# Reworking a nanobody against the bacterial repair protein UvrC

The target is excinuclease ABC subunit C (UvrC) from bacteria, a protein that cuts damaged DNA during nucleotide excision repair. The sequence used here may be only one domain of it.

Target sequence: MITQMQEKQIRSGSIAGWWVYLLRLKDNSLYCGITNDPERRLKQHNQGTASRYTRTRLPAQMVFKAPCPDRPAALKLEKQIKGLKKIQKEIMVKSGRLPTFLSEAK

The binder is a nanobody, a single antibody domain that usually grips its target through three loops, CDR1 to CDR3. Its residues are numbered sequentially along the chain shown, not by an antibody scheme.

Starting binder sequence: QVQLQESGGGLVQAGGSLRLSCAASGNISNIISMGWYRQAPGKEREFVAAIYFLGLKFYADSVKGRFTISRDNAKNTVYLQMNSLKPEDTAVYYCASNAGEYWGQGTQVTVSS

Predicted starting complex, target first:
Amino acid sequence: MITQMQEKQIRSGSIAGWWVYLLRLKDNSLYCGITNDPERRLKQHNQGTASRYTRTRLPAQMVFKAPCPDRPAALKLEKQIKGLKKIQKEIMVKSGRLPTFLSEAK
Amino acid sequence: QVQLQESGGGLVQAGGSLRLSCAASGNISNIISMGWYRQAPGKEREFVAAIYFLGLKFYADSVKGRFTISRDNAKNTVYLQMNSLKPEDTAVYYCASNAGEYWGQGTQVTVSS
């Protein structure tokens, strides 16, 4: 148990340089953004210094993140996620899947 | 836990082709991306290609136009078609889910001149 958690933490920190994320806000809405440091970015949001939209809807909780190889990839994935219907985003957040990688998003 | 099993590596002459496969099993419902990384001796592991749950594909500049990533959802498998191989492509190729949350054991690709 503890060894697998340590290995997971090491792997998660060693390769990904950028992330697309979703925040759950106080009004139950979802906010999508990108960052090179998810922990720092969440703190910035909750400090009220990150976005006018989230500042009035605190506290925020990070409920989804997707690692990306670089910033251009994160921007493209962010655009696709922002284009999803709310129900699709909610399914994604609730299950950690759907559209899942190995299921068709049809 | 997710298990990733690579196959398809081997020895090939420069200019040749190989197709790598990565089969995913276990708790695959949490996979949002699968991809390939490679590591040559004495070098850091580097990104090669990835495919995401919305069908977006990403490639390192060094492999664009030569490598193609694809998936077969019925088999829970991702493929890397490697064409026009060069000696510089020689490396251990690792399958990874979610940009490194889980890793396969790796498969050796050796490109001879």

The site on the target is largely greasy. It combines a strand around Phe64 to Cys68, a helix carrying Ala73, Lys76, Leu77, Gln80 and Ile81, and a stretch near the end of the chain from Arg97 to Leu102. In the starting model, CDR2 lies across the helix, CDR1 faces the strand and the chain end, and CDR3 reaches Pro67.

Everything said here about structure and binding comes from computational prediction; nothing was measured in a laboratory. Each trial is compared with the parent sequence, meaning the best design up to that point.

## Trial 1: Tyr52 to Phe and Leu54 to Ile

The Tyr52 to Phe, Leu54 to Ile variant is thought to leave this binder less able to bind the target, so the parent sequence stayed. Both residues sit in CDR2. Tyr52's side chain hydrogen-bonded to the backbone of the target's Pro67 and lay against Cys68 and Leu77, while Leu54 touched Gln80. The model gave no reliable placement for the replacements. Phe lacks the hydroxyl needed for that hydrogen bond, a probable cost, but the two mutations can't be separated here.

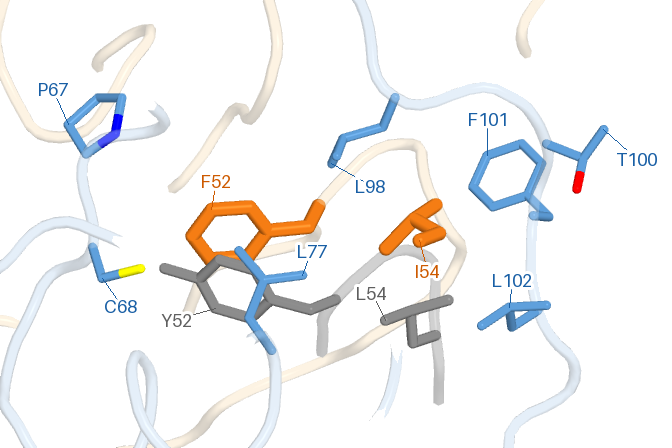
Close-up of Tyr52 to Phe and Leu54 to Ile, with the old side chains gray, the new ones orange and target residues, including Pro67, Cys68 and Leu77, blue. These views use one predicted model apiece and draw its polar contacts as dashes; the description keeps to bonds found in a majority of the models.

## Trial 2: Met34 to Leu and Ile51 to Gln

Here Met34 to Leu and Ile51 to Gln are examined together. Binding to the target is predicted to be about unaffected by them, and the parent sequence was kept. Met34, in CDR1, rested on the target's Phe101, and Leu34 did the same while adding Leu102. Ile51, in CDR2, had only marginal contact with Phe101, which Gln51 made firmer. Swapping one greasy side chain for another at 34 probably changed little.

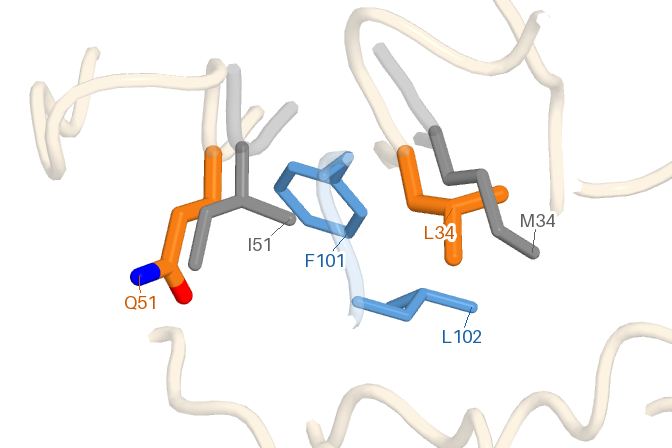
Close-up of Met34 to Leu and Ile51 to Gln beside target residues Phe101 and Leu102.

## Trial 3: Leu56 to Ala and Asn98 to Ile

Predicted binding of the target by this binder after Leu56 to Ala and Asn98 to Ile deteriorated sharply, and the parent sequence stood. Leu56, in CDR2, covered Lys76, Leu77 and Gln80 on the target helix. Asn98, in CDR3, only grazed Pro67. Neither new residue could be placed with confidence. Ala is too small to cover what Leu covered, which may account for much of the loss, though Ile98 could have contributed.

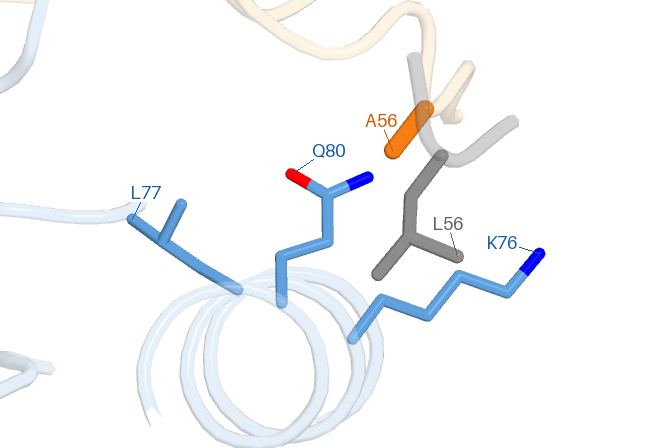
Close-up of Leu56 to Ala beside target residues Lys76, Leu77 and Gln80.

## Trial 4: Ile51 to Trp and Phe53 to Met

Ile51 to Trp with Phe53 to Met is likely a serious setback, by prediction, and the parent sequence remained. Both positions are in CDR2. Phe53 was wedged among the target's Ile81, Met92 and Phe101, while Ile51 sat at the edge of Phe101. The variant's interface was not predicted reliably. Met lacks Phe's flat aromatic ring and Trp is much bulkier than Ile; either change could be responsible.

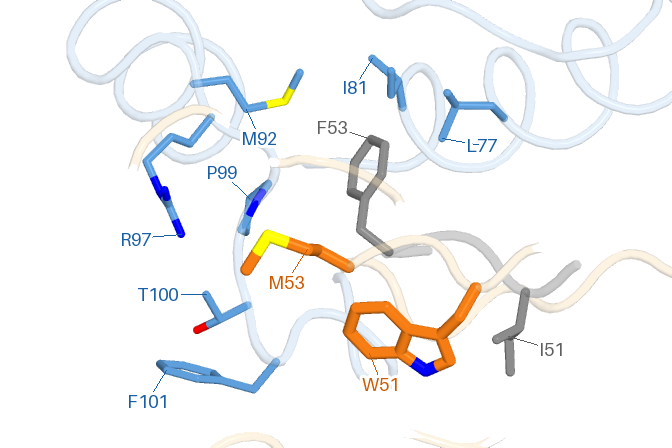
Close-up of Ile51 to Trp and Phe53 to Met among target residues including Ile81, Met92 and Phe101.

## Trial 5: Tyr52 to Val and Ala99 to Met

Tyr52 to Val plus Ala99 to Met in the binder is expected to lower affinity for the target greatly, so neither was carried forward. Tyr52 again supplied its hydrogen bond to the backbone of Pro67 and its contacts with Cys68 and Leu77. Ala99, in CDR3, touched Pro67. The model was unsure where either replacement would sit. Val can neither form that side-chain hydrogen bond nor offer an aromatic ring, but this trial alone doesn't say which mutation did the harm.

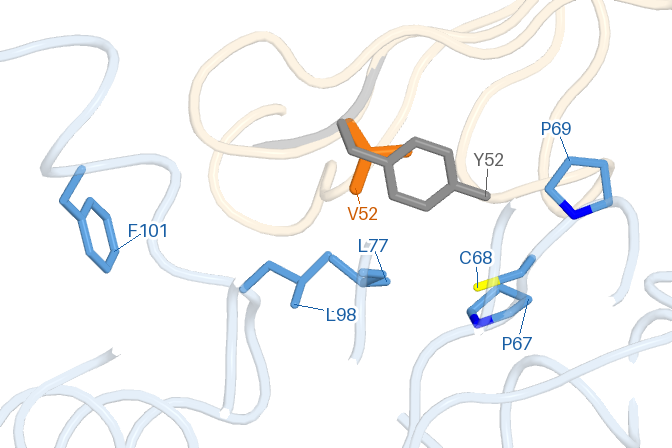
Close-up of Tyr52 to Val near target residues including Pro67, Cys68 and Leu77.

## Trial 6: Ala99 to Met

The Ala99 to Met variant is thought to leave this binder better able to bind the target, and it became the new parent sequence. Ala99 had reached only Pro67; Met99 also reached Cys68 and Pro69. Met's longer, greasy side chain probably suits this nonpolar patch. Elsewhere, Leu54 gained contact with the target's Leu84. The result also points to Tyr52 to Val as the likely source of the loss in the previous trial.

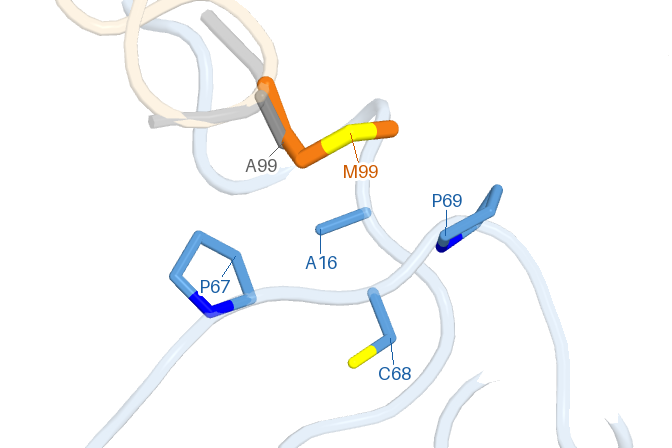
Close-up of Ala99 to Met beside target residues Ala16, Pro67, Cys68 and Pro69.

## Trial 7: Phe53 to Tyr

Here Phe53 to Tyr is examined. Binding to the target is predicted to be diminished by it, and the parent sequence was retained. Phe53 now touched Leu77, Ile81, Met92 and Leu98. Tyr53 kept only Leu98 and added Thr100, as the whole binder shifted. Ser29's backbone gained a hydrogen bond to Arg97, but Met34 and Arg71 lost Phe101, and Leu54 lost Leu84. Tyr's polar hydroxyl is probably a poor match for such a greasy pocket.

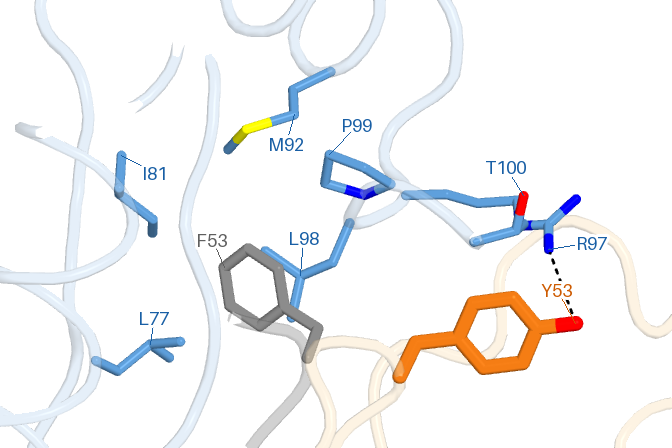
Close-up of Phe53 to Tyr among target residues including Leu77, Ile81, Met92 and Leu98.

## Trial 8: Leu54 to Ile

Predicted binding of the target by this binder after Leu54 to Ile deteriorated, leaving the parent sequence in place. In CDR2, Leu54 touched Gln80 and Leu84, and its backbone hydrogen-bonded to Gln80. Ile54 kept only the Gln80 contact. The binder also shifted, with Phe53 losing Leu77 and Ile81 and Met34 losing Phe101. Leu and Ile are equally greasy and equal in size, so side-chain shape probably matters here.

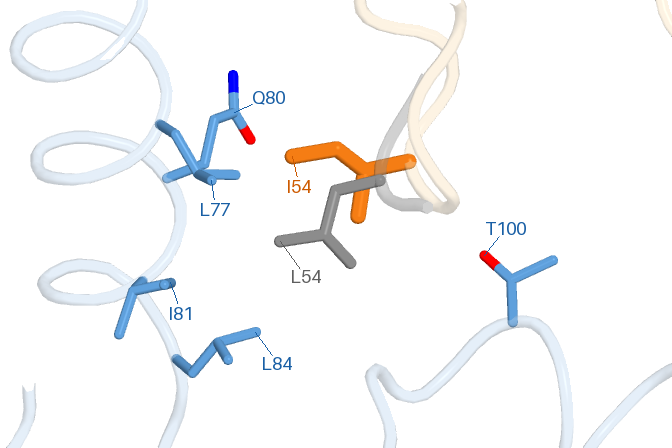
Close-up of Leu54 to Ile near target residues including Gln80, Ile81 and Leu84.

## Trial 9: Ser29 to Tyr and Met99 to Phe

Ser29 to Tyr with Met99 to Phe is likely a major setback, on the computed ranking, and the parent sequence was unchanged. Ser29, in CDR1, had a marginal contact with Arg97. Met99 covered Pro67, Cys68 and Pro69. Neither aromatic replacement received a trustworthy position. Phe is stiffer than Met and may fit this patch less easily, but Tyr29 might equally be to blame.

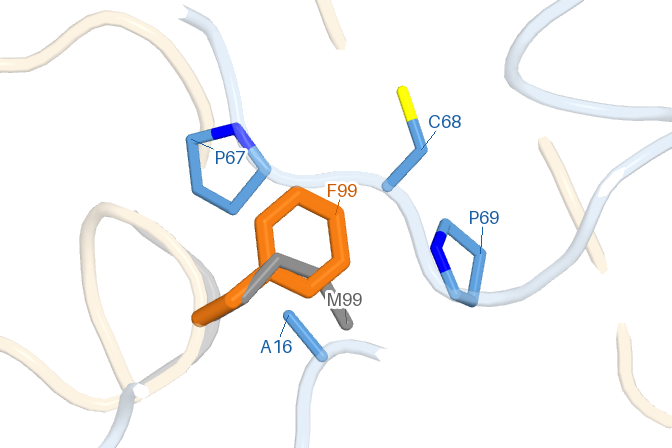
Close-up of Met99 to Phe, with the variant laid onto the earlier design's pose, near target residues Ala16, Pro67, Cys68 and Pro69.

## Trial 10: Met34 to Ile and Phe58 to Val

Met34 to Ile plus Phe58 to Val in the binder is expected to raise affinity for the target greatly, and the pair was carried forward as the new parent sequence. Ile34 gave up Met34's contact with Phe101. In CDR2, Val58 kept Ala73 but lost Lys76. Phe53 lost Leu77 and Leu56 lost Gln80, while Ser29 gained a backbone-to-backbone hydrogen bond with Leu98. The tally of contacts doesn't explain so large a gain, and the two mutations were never tested apart.

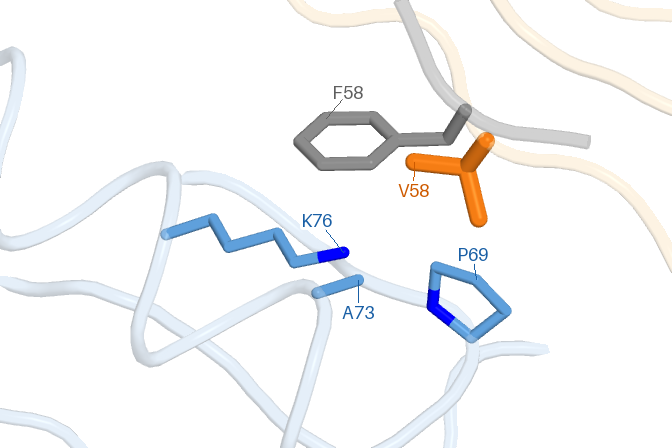
Close-up of Phe58 to Val beside target residues Pro69, Ala73 and Lys76.

## Trial 11: Phe53 to Asn and Glu101 to Thr

The Phe53 to Asn, Glu101 to Thr variant is thought to leave this binder less able to bind the target, so the parent sequence stayed. Phe53 touched Phe64, Ile81, Met92, Leu98 and Pro99, and its backbone hydrogen-bonded to Thr100. Asn53 kept contact only with Leu98 and Thr100. Tyr52 and Leu54 picked up new contacts, but Ser29 lost its hydrogen bond. Position 101, in CDR3, had no steady contact before or after. Small, polar Asn probably fills this greasy pocket poorly.

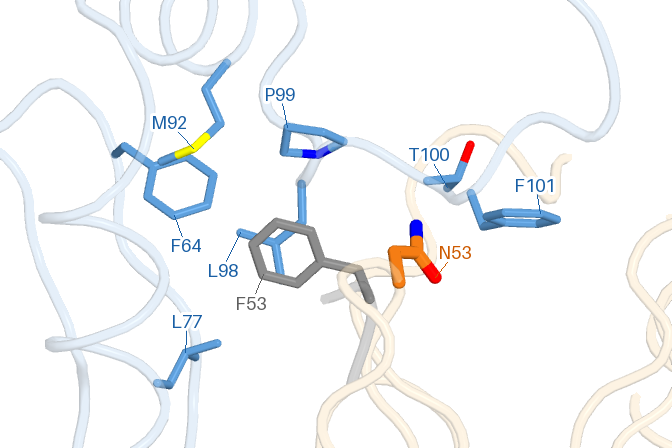
Close-up of Phe53 to Asn among target residues including Phe64, Met92, Leu98 and Thr100.

## Trial 12: Val58 to Ile

Here Val58 to Ile is examined. Binding to the target is predicted to be diminished by it, and Val58 was kept. Both side chains touched Ala73 on the target helix. The binder shifted, and Ile34 gained contact with Phe101. Nothing in the contacts shows a clear cost. Ile is one carbon larger than Val, so space at this position may be tight.

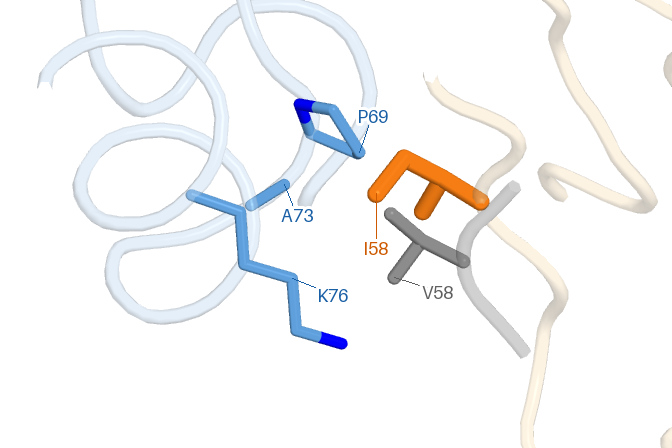
Close-up of Val58 to Ile beside target residues Pro69, Ala73 and Lys76.

## Trial 13: Ser29 to Glu and Ile31 to Phe

Predicted binding of the target by this binder after Ser29 to Glu and Ile31 to Phe remained comparable, and the parent sequence was kept. Both residues lie in CDR1. Ser29's backbone-to-backbone hydrogen bond with Leu98 gave way to faint contact with Leu98 and Thr100. Position 31 grazed Leu98 in both versions. That hydrogen bond may therefore contribute little overall, unless Phe31 made up for its loss.

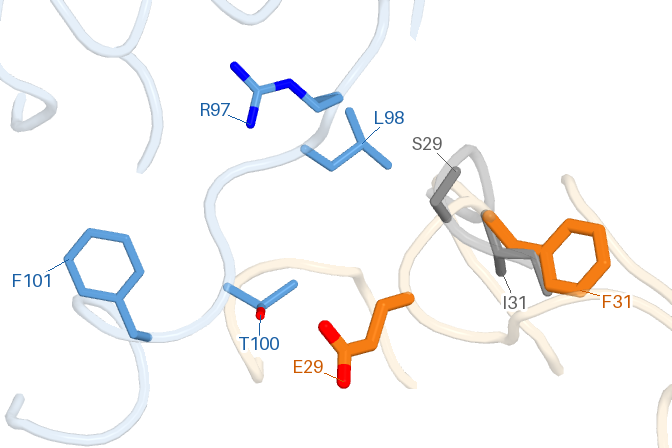
Close-up of Ser29 to Glu and Ile31 to Phe near target residues Arg97, Leu98, Thr100 and Phe101.

## Trial 14: Tyr52 to Phe and Val58 to Arg

Tyr52 to Phe with Val58 to Arg is likely a severe setback, by prediction, and the parent sequence held. Tyr52 still made its side-chain hydrogen bond to the backbone of Pro67, and Val58 still touched Ala73. The model lost confidence in both positions. Arg58 would bring a long, positively charged side chain close to the target's Lys76, also positive, which may add to the cost of the missing hydroxyl.

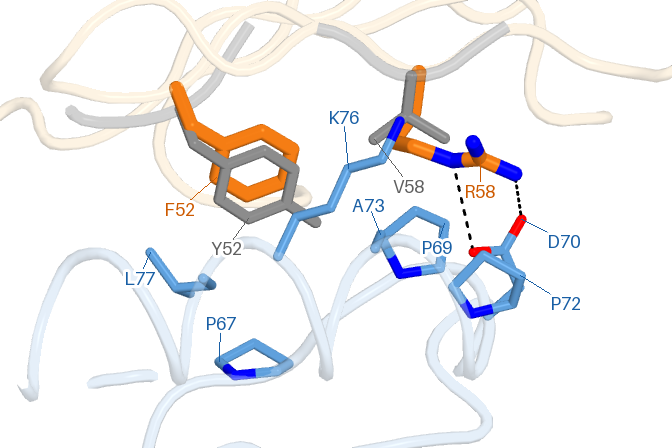
Close-up of Tyr52 to Phe and Val58 to Arg near target residues including Pro67, Ala73, Lys76 and Leu77.

## Trial 15: Ile32 to Phe and Tyr52 to Phe

Ile32 to Phe plus Tyr52 to Phe in the binder is expected to lower affinity for the target greatly, and the parent sequence was retained. Ile32, in CDR1, touched Phe64, Ala66 and Leu98; Phe32 kept only Leu98. Phe52 still lay against Cys68 and Leu77 and added Pro69, but the hydrogen bond to Pro67 was gone. The loss probably reflects that missing bond, the weaker hold on the strand, or both.

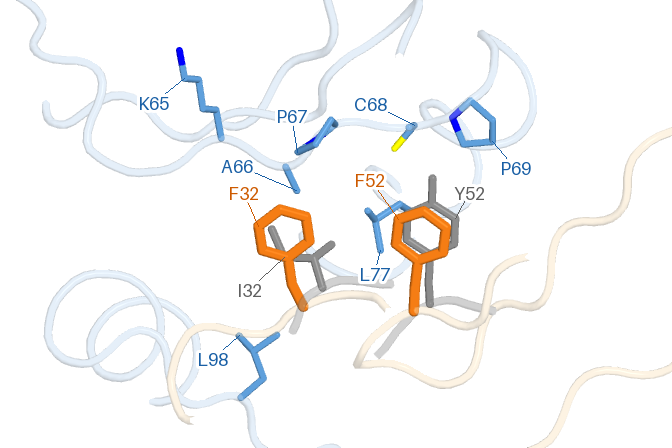
Close-up of Ile32 to Phe and Tyr52 to Phe near target residues including Ala66, Pro67, Cys68 and Leu98.

## Trial 16: Leu56 to Ala and Tyr102 to Ile

The Leu56 to Ala, Tyr102 to Ile variant is thought to leave this binder far less able to bind the target, so the parent sequence stood. Leu56 touched Lys76 and Leu77, whereas Tyr102, in CDR3, had no lasting contact with the target. Neither replacement was placed dependably. Shrinking Leu56 again removes greasy cover from the helix, the likelier cause, though Ile102 can't be ruled out.

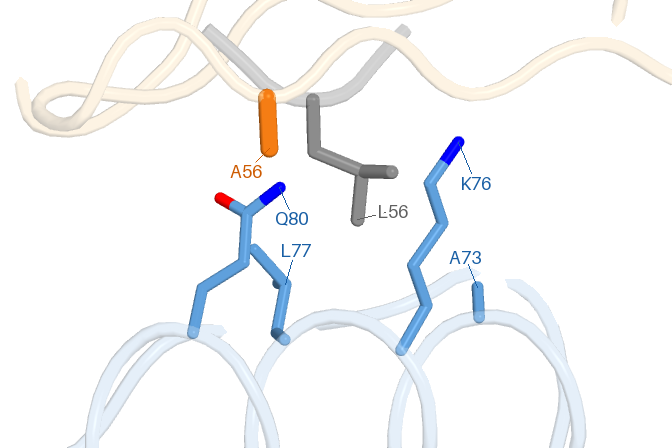
Close-up of Leu56 to Ala beside target residues Ala73, Lys76, Leu77 and Gln80.

## Trial 17: Leu54 to Phe and Glu101 to Arg

Here Leu54 to Phe and Glu101 to Arg are examined together. Binding to the target is predicted to be greatly diminished by them, and the parent sequence was unchanged. Leu54 touched Gln80, Ile81 and Leu84; Phe54 touched only Leu77. The binder shifted, costing Ser29 its hydrogen bond, and brought its own Lys64 near the target's Lys76, two like charges. Phe's bulk probably doesn't suit Leu54's place. Arg101 made no steady contact, but its share is unknown.

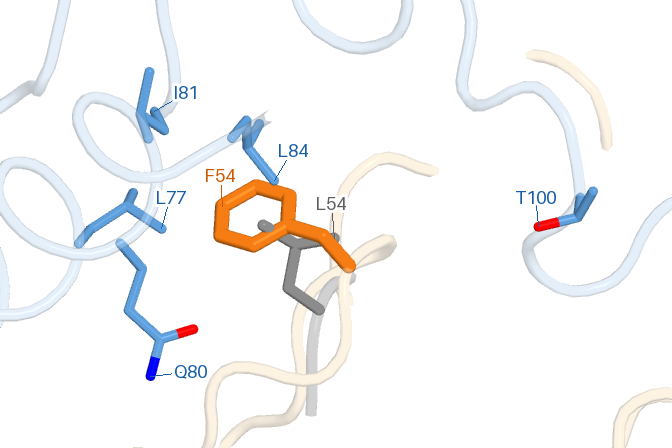
Close-up of Leu54 to Phe near target residues including Leu77, Gln80, Ile81 and Leu84.

## Trial 18: Ser29 to Lys and Tyr102 to Gly

Predicted binding of the target by this binder after Ser29 to Lys and Tyr102 to Gly remained comparable, and the parent sequence was kept. Lys29 lost the backbone hydrogen bond with Leu98 and only brushed Gly96, Arg97 and Leu98. Position 102 had no steady contact in either version. Both sites are probably tolerant, since neither holds much of the target.

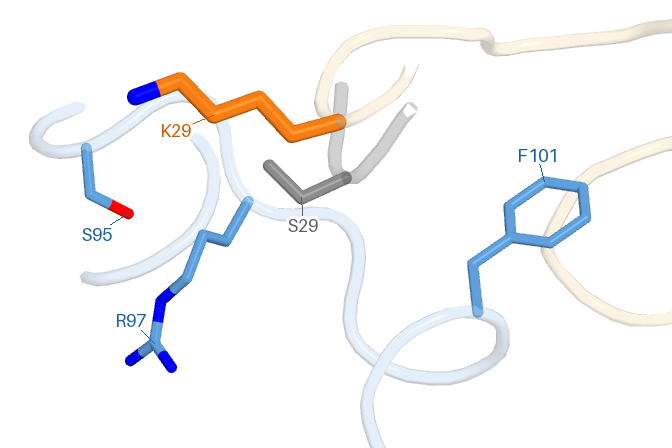
Close-up of Ser29 to Lys near target residues Ser95, Arg97 and Phe101.

## Trial 19: Met99 to Tyr

Met99 to Tyr is likely a large setback, by prediction, and Met99 was retained. Met99 touched Ala16, Pro67, Cys68 and Pro69 and shared a backbone-to-backbone hydrogen bond with Ile15. Tyr99 lost that bond and Ala16, though it gained side-chain contact with Ile15. Ile28, Ile34 and Ile51 also gained contacts, so contact number is no guide here. A rigid, partly polar ring may simply suit this patch less than flexible Met.

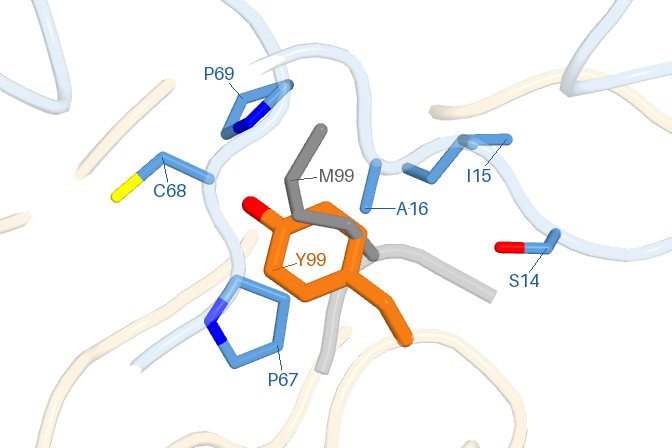
Close-up of Met99 to Tyr near target residues Ile15, Ala16, Pro67, Cys68 and Pro69.

## The final design

The overall best is the parent sequence from Trial 10, which differs from the start by Ala99 to Met, Met34 to Ile and Phe58 to Val. It is predicted to bind far better than the starting design, with a confidently modelled interface.

Final binder sequence: QVQLQESGGGLVQAGGSLRLSCAASGNISNIISIGWYRQAPGKEREFVAAIYFLGLKVYADSVKGRFTISRDNAKNTVYLQMNSLKPEDTAVYYCASNMGEYWGQGTQVTVSS

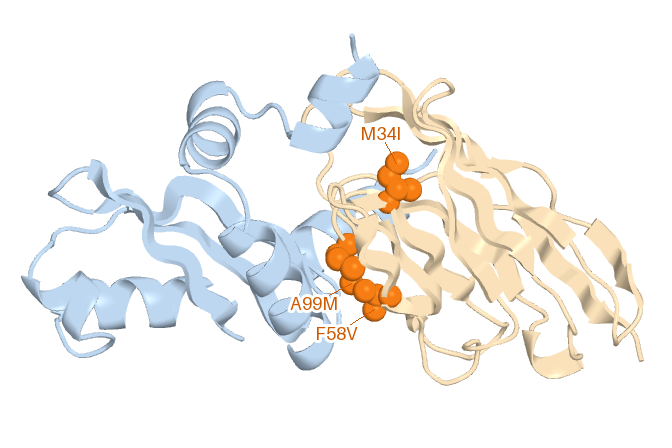
The whole final complex, with the target pale blue, the binder pale orange and the side chains that differ from the start shown as orange spheres.

## What this target wants from a binder

The predictions favor a greasy CDR2 laid across the target helix, with one well-placed polar group. Position 53 favors Phe: Tyr alone was worse, and Met and Asn also fared worse, each alongside another mutation. Position 54 favors Leu over Ile, and probably over Phe. Leu56 looks important, since both trials with Ala there did far worse, though each carried a second change.

Tyr52 appears to be the key polar contact, joining a hydrogen bond to Pro67's backbone with greasy contact. Val was very probably harmful there; Phe lost in all three trials, always in company. Position 58 favors small Val over Ile, and Arg is best avoided. The gain over Phe58 came together with Met34 to Ile, so its source remains open.

In CDR3, position 99 favors a flexible, greasy Met over small Ala or ringed Tyr, and probably over Phe. In CDR1, Ile32 seems worth keeping for its contacts with the strand. Position 29 accepted Glu or Lys in paired trials, so it offers little leverage. Tyr37, Phe47 and Trp103 in the framework also touch the target, but they were never varied.

The main things to avoid are polar or undersized side chains in the greasy pockets, extra bulk at 54 and 58, and judging a design by its number of contacts alone.